Client: The target is a SLAP domain-containing protein from Alkalibacillus: MQKLVYERNWENNLAEKDRNYIEEIFDNLSFDHSRKVDFTYLWQAINHRDDLLVTAIVHNLSGEDVLFNETVVEYVGVAKNQFSLPVTLNAHTSMPWTFIFPSYKSAEKVSELVAPELE

The starting nanobody is: QVQLVESGGGLVQAGGSLRLSCAASGRTSSIKAMGWFRQAQGKEREFVATIELSDGDTYYTNSVKGRFTISRDDATNTVYLQMNSLKPEDTAIYYCAAESGERTYPRFIAEFYSYWGQGTQVTVSS

The two are predicted to dock like this:
């Protein structure tokens, strides 16, 4: 059974209506079990510093714990960067996260993230 | 193009109150949210509170709920943070932040905010 968890900063700060939105999406997901790690897109924005911020639910669909450590994440066809998450994503656990891709003034909305190194 | 100036910090005894102000100037008509972050010595900056300027919705970090209130004065482009029942753990530099983007992301993430004030020190003695 896939579980939704929140990193401590998210747990302490996430507005109730954002939590409800995330949980509604999560409760209605179907997972592609051919993937170890998958993503469900939630939001994106470009801030005044031209960073592209993409928020998604990260899914560990595998039976083993997954750690993002300088791990490439690609917003498909748009941007990629390396990310280290502050927690290990336990087996069968999903967690929302914001991925920041610097130096973009305008970004197409493609709604797809991948972590090729974790396939 | 947007400047933020905080005021109202100081030294206060535990259990006391302070009211912080953040005045926005410049191109203020584009601002959609204003909020407060804080940074204690040796710690990461953390979210405190934000207010959506379109509808007045407010959001708080859990540790300040019931003690802190964010509010706004539309006429002067000023937001306030009323801090009651202060604890030594509230000691920090408090930063005002503002963002012009529509609410399409969680407001607690500091990287979404484009404009920042200089900070004002709040010290709560035991």
């Amino acid at each position: 059974m896939q579980k939704l968890v929140y990193e401590r900063n998210w747990e302490n700060n996430l507005a109730e209506k954002d939590r409800n939105y995330i949980e509604e999406i999560f409760d209605n997901l179907s997972f592609d079990h051919s993937r170890k790690v998958d993503f469900t897109y939630l939001w994106q924005a470009i801030n005044h510093r031209d960073d592209l911020l993409v928020t998604a639910i990260v899914h560990n669909l595998s039976g083993e714990d997954v750690l993002f450590n300088e791990t490439v994440v690609e917003y498909v066809g748009v941007a990629k960067n390396q990310f280290s998450l502050p927690v290990t994503l336990n087996a069968h656990t999903s967690m929302p996260w914001t991925f920041i891709f610097p130096s973009y003034k305008s970004a197409e909305k493609v709604s797809e993230l991948v972590a090729p190194e974790l396939e | 193009q947007v400047q933020l100036v905080e005021s109202g910090g100081g030294l206060v005894q535990a259990g006391g109150s302070l009211r912080l102000s953040c005045a926005a100037s410049g191109r203020t008509s584009s601002i959609k949210a204003m909020g407060w972050f804080r940074q204690a010595q040796g710690k990461e900056r953390e979210f405190v509170a934000t207010i959506e300027l379109s509808d007045g919705d407010t959001y708080y970090t859990n540790s300040v709920k019931g003690r802190f209130t964010i509010s706004r004065d539309d006429a002067t482009n000023t937001v306030y943070l009323q801090m009651n029942s202060l604890k030594p753990e509230d000691t920090a530099i408090y930063y005002c932040a503002a963002e012009s983007g529509e609410r399409t992301y969680p407001r607690f993430i500091a990287e979404f905010y484009s404009y920042w004030g200089q900070g004002t020190q709040v010290t709560v003695s035991s």

Consultant: All structures and binding changes here are computed predictions, unconfirmed by measurement.

Client: Numbering each chain sequentially, the binder's S114, in CDR3, rests against target H48. Is the S114T variant better, worse or a tie?

Consultant: Worse, by prediction. Threonine hardly reaches H48, perhaps because its extra methyl group fits awkwardly. The starting design remains the current lead.

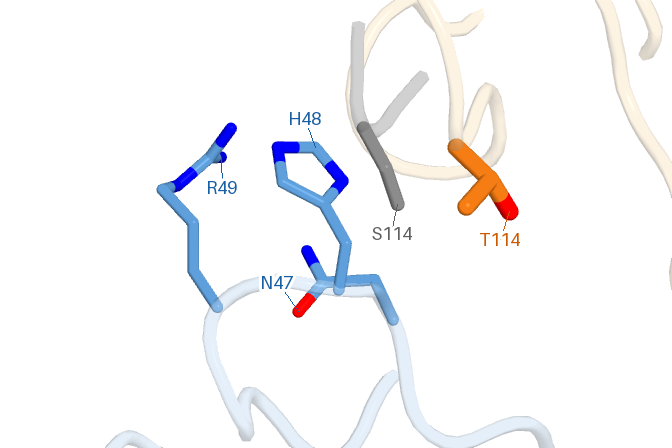
S114T beside target N47, H48 and R49, with the old side chain gray, the new one orange and target residues blue. Throughout, dashed lines are the polar contacts of just the one model drawn; the description keeps to bonds found in a majority of the models.

Client: In CDR3, R103 forms a salt bridge with target D18 but lies near the positive K17. Is R103Y a downgrade?

Consultant: No, a predicted upgrade, and it becomes the current lead. Tyrosine makes no lasting contact, though binder E99 now engages target N47 and H48. Relief from repulsion by K17 may outweigh the lost pairing with D18.

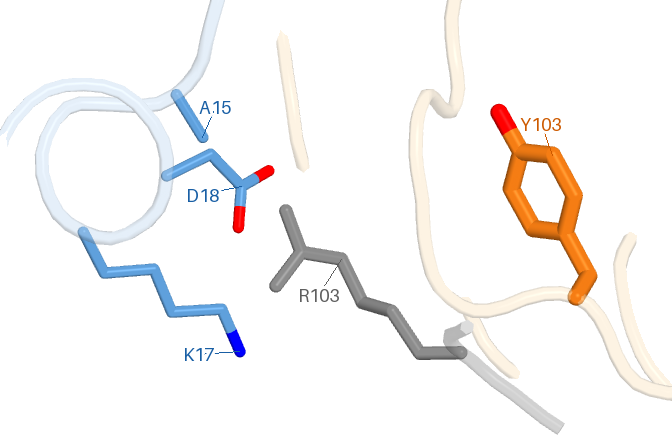
R103Y with target A15, K17 and D18.

Client: F108 in CDR3 nestles against target N9, W10, N13 and L14. Is F108Y a gain or a loss?

Consultant: A large predicted loss. Tyrosine keeps all those partners but N9, so the contacts explain little. Its hydroxyl may be costly to bury against this helical patch.

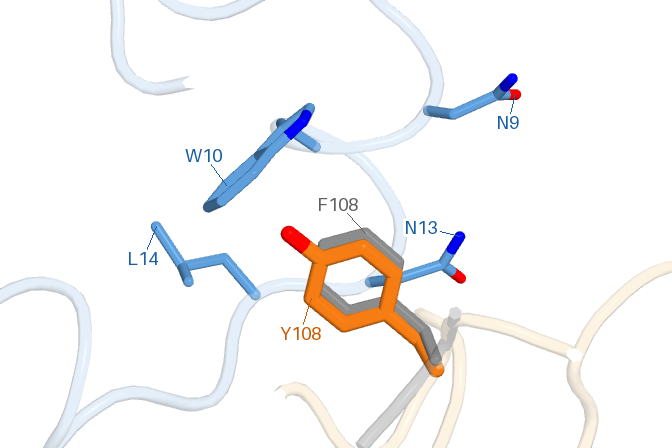
F108Y with target N9, W10, N13 and L14.

Client: Y105 in CDR3 touches target K17, D18 and W43. Claim: Y105F beats the current lead. Agree or disagree?

Consultant: Agree, it is predicted to bind better, and the swap is kept. Phenylalanine leaves K17 and adds target I22, L42 and T55. Shedding the hydroxyl probably lets the ring settle among more hydrophobic neighbors.

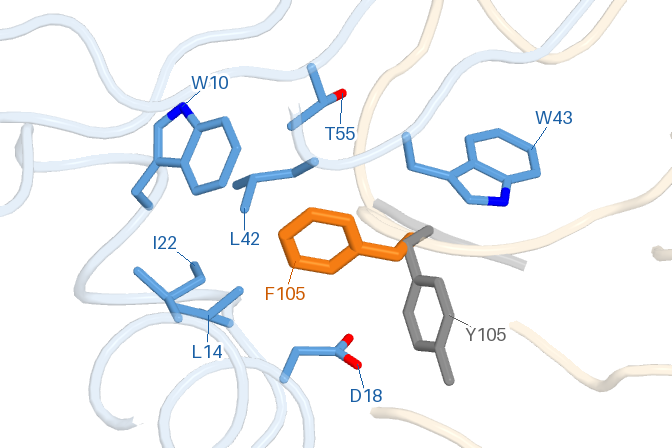
Y105F with target D18, I22, L42, W43 and T55.

Client: I109 in CDR3 leans on target T98. If I introduce I109M, does binding go down?

Consultant: Yes, predicted binding drops. Methionine still meets T98, but hydrogen bonds to target E11, N47 and R49 disappear elsewhere. The stiffer, branched isoleucine may brace the loop better.

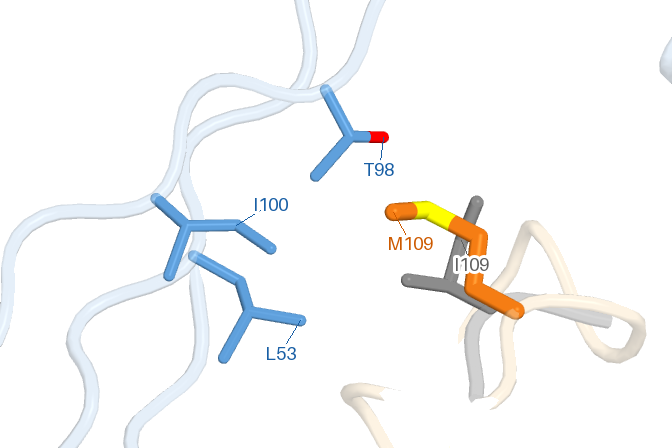
I109M with target L53, T98 and I100.

Client: Binder F105 contacts target D18, I22, L42, W43 and T55, while binder I109 meets target T98. Is F105W with I109V better, worse or a tie?

Consultant: Worse, as modelled. Tryptophan trades target W43 for Y21, and valine only grazes target L53, T98 and I100. The ring could be too large or the valine too short, but their effects cannot be separated.

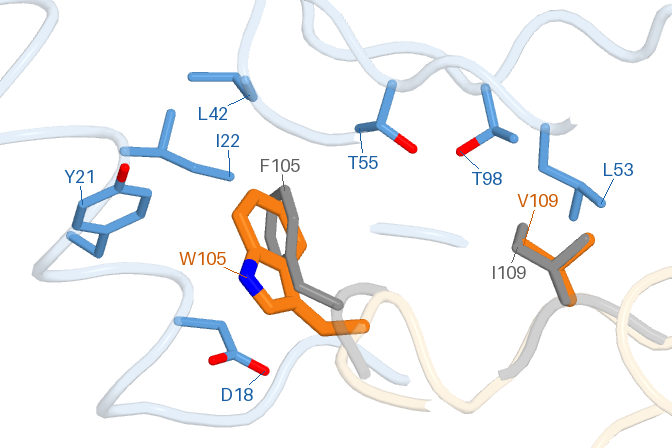
F105W and I109V with target Y21, I22, L42, L53 and T98.

Client: In the current lead, S114 hydrogen-bonds to the backbone of target H48 and R49. Should S114D count as a downgrade?

Consultant: Yes, a predicted downgrade. Aspartate bonds to H48 but gives up R49, and binder E99 loses its hold on target N47 and H48. As threonine also falls short, this site seems to prefer serine's small size.

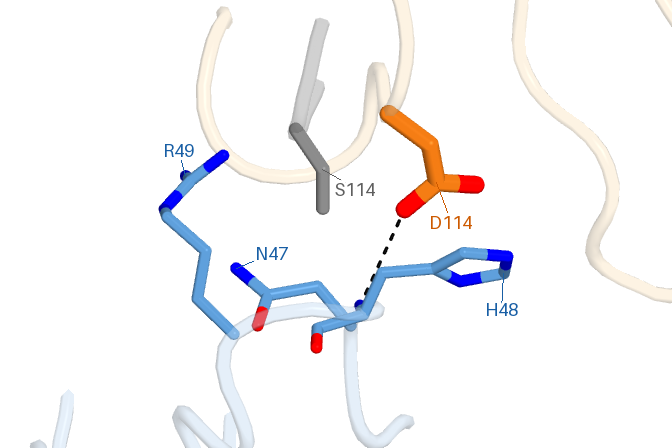
S114D with target N47, H48 and R49.

Client: Y59 in CDR2 lies against target A15 and K17, hydrogen-bonding to the latter. Is Y59L a gain or a loss?

Consultant: Seemingly neither; the prediction is a wash, so Y59 stays. Leucine retains only A15, suggesting that the bond to K17 adds little.

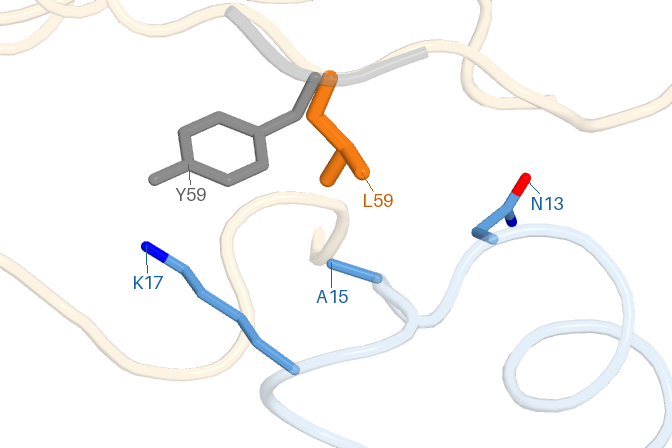
Y59L with target N13, A15 and K17.

Client: R107 in CDR3 forms a salt bridge with target D18, close to the like-charged K17. Claim: R107G is a better binder. Agree or disagree?

Consultant: Disagree; it is expected to bind worse. Glycine has no stable contact with the target. Losing the salt bridge and loosening the loop could both contribute.

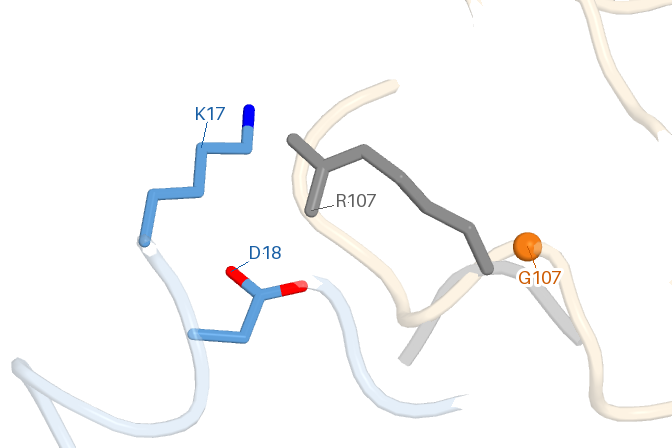
R107G with target K17 and D18.

Client: Back to binder F108, against target N9, W10, N13 and L14. Does binding go down with F108L?

Consultant: Yes, it is predicted to drop sharply. The variant cannot be placed reliably on the target, so its contacts are unknown. Taken with F108Y, this suggests a need for a flat aromatic ring without a polar tip.

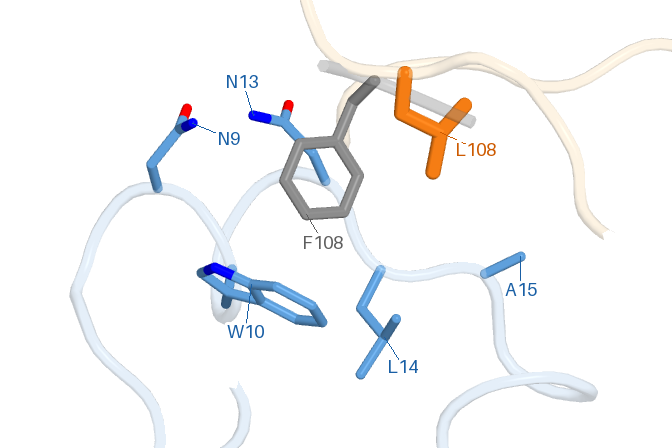
F108L laid onto the earlier design's pose, with target N9, W10, N13 and L14.

Client: In CDR3, E99 touches target N47 and bonds to the backbone of H48, which binder S100 just brushes. How would you tag E99D with S100R: better, worse or tie?

Consultant: Far worse, by prediction. Aspartate loses both contacts, arginine still only skims H48, and backbone bonds from binder F112 and S114 to target N47 and R49 vanish. The shorter acid may not reach, though the bulky arginine could also be responsible.

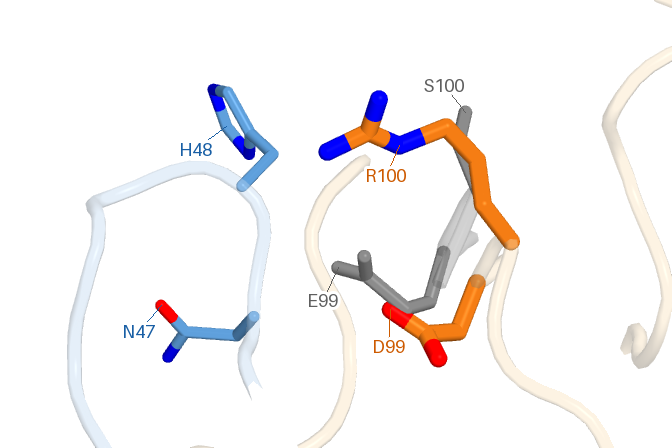
E99D and S100R with target N47 and H48.

Client: E99L with F108Y changes the binder residues facing target N47 and H48 and the helical patch around W10. Is that a downgrade?

Consultant: Yes, a large computed downgrade. Leucine finds no steady partner, and binder S114 loses its bonds to target H48 and R49. Tyrosine gains a hydrogen bond to target W10 but leaves L14. F108Y alone already fares far worse, so the effect of E99L is unclear.

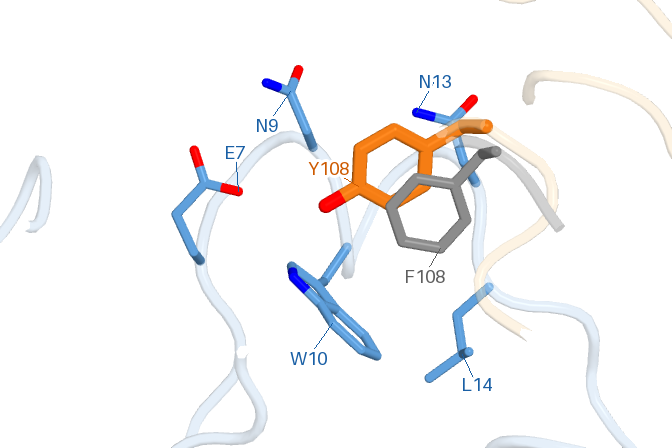
The F108Y swap of this pair, with target N9, W10, N13 and L14.

Client: In CDR3, Y103 has no lasting contact and T104 rests on target W43. Is Y103D with T104D a gain or a loss?

Consultant: A predicted gain, and both swaps join the current lead. Binder D103 meets target A45 and bonds to the backbone of I46, while binder D104 keeps W43 despite approaching the target's negative D18. Binder F105 picks up target Q44, A45 and L53. A closer fit along these strands may explain it, but neither swap can take the credit alone.

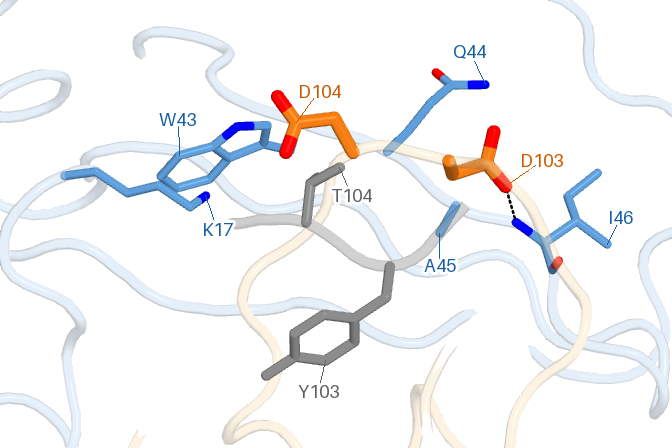
Y103D and T104D, with the old binder laid onto the new pose, near target W43, Q44, A45 and I46.

Client: F112 in CDR3 sits on target A45. Claim: F112S improves on the current lead. Agree or disagree?

Consultant: Disagree; predicted binding is far worse. Serine makes only glancing contact with target N47 and L53, and is probably too small and polar to cover this hydrophobic spot.

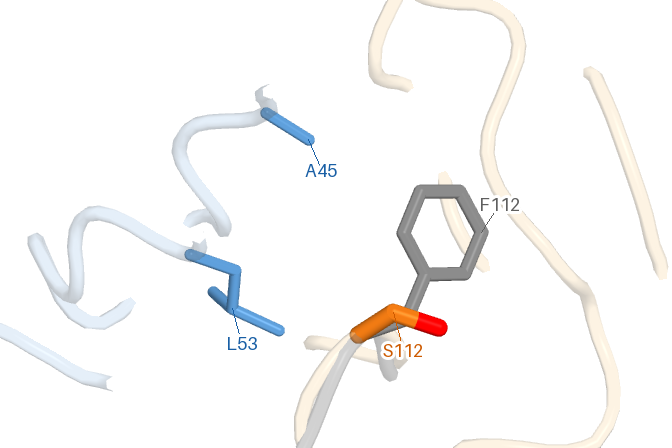
F112S with target A45 and L53.

Client: If I replace that same ring on target A45 using F112L, does binding go down?

Consultant: No, it is predicted to hold steady, and F112 stays. Leucine only brushes target A45, N47 and L53, so contacts hardly distinguish it from serine. Hydrophobic bulk likely matters more here than aromaticity.

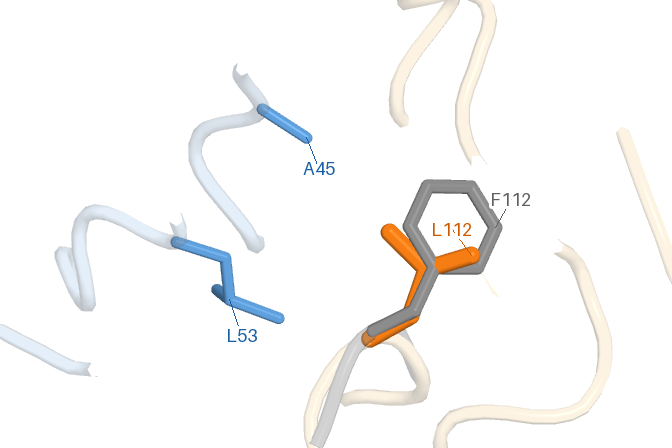
F112L with target A45 and L53.

Client: Y115 in CDR3 lies against target H48. Is Y115L better, worse or a tie?

Consultant: A predicted tie, so Y115 stays. Leucine scarcely touches target R49, while binder E99 gains a bond to the H48 backbone and binder S114 loses one. These shifts may cancel out.

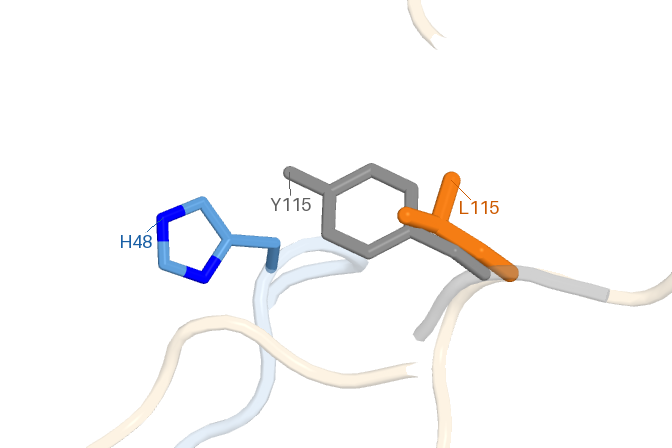
Y115L with target H48.

Client: Which design is best overall?

Consultant: The one carrying R103D (by way of tyrosine), T104D and Y105F. It is predicted to bind far better than the start, with a confidently modelled interface.

Its sequence is: QVQLVESGGGLVQAGGSLRLSCAASGRTSSIKAMGWFRQAQGKEREFVATIELSDGDTYYTNSVKGRFTISRDDATNTVYLQMNSLKPEDTAIYYCAAESGEDDFPRFIAEFYSYWGQGTQVTVSS

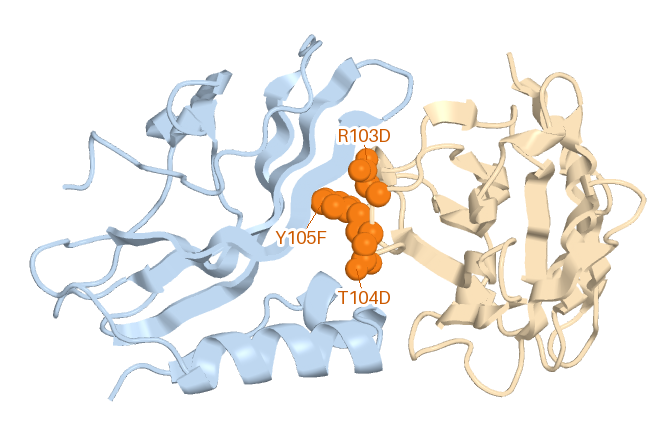
The whole final complex, with the target pale blue, the binder pale orange and side chains that differ from the start as orange spheres.

Client: What does this target want from a binder?

Consultant: The predictions favor an interface carried by hydrophobic CDR3 side chains. That means phenylalanine at 108 against target W10, N13 and L14, phenylalanine at 105 on the strands around target W43 and L53, isoleucine at 109 by target T98, and phenylalanine or leucine at 112 near target A45.

Around these, they favor the aspartate pair at binder 103 and 104, arginine over glycine at 107, serine at 114 beside target H48 and R49, and tentatively glutamate at 99. The binder's framework residues F47, T61 and N62 meet target N12 and N13 but are untested, while binder positions 59 and 115 tolerate leucine.

In the binder, they argue against arginine at 103, a ring hydroxyl at 105, methionine at 109, and threonine or aspartate at 114. Most of all, they disfavor tyrosine or leucine at 108, serine at 112, and E99D combined with S100R.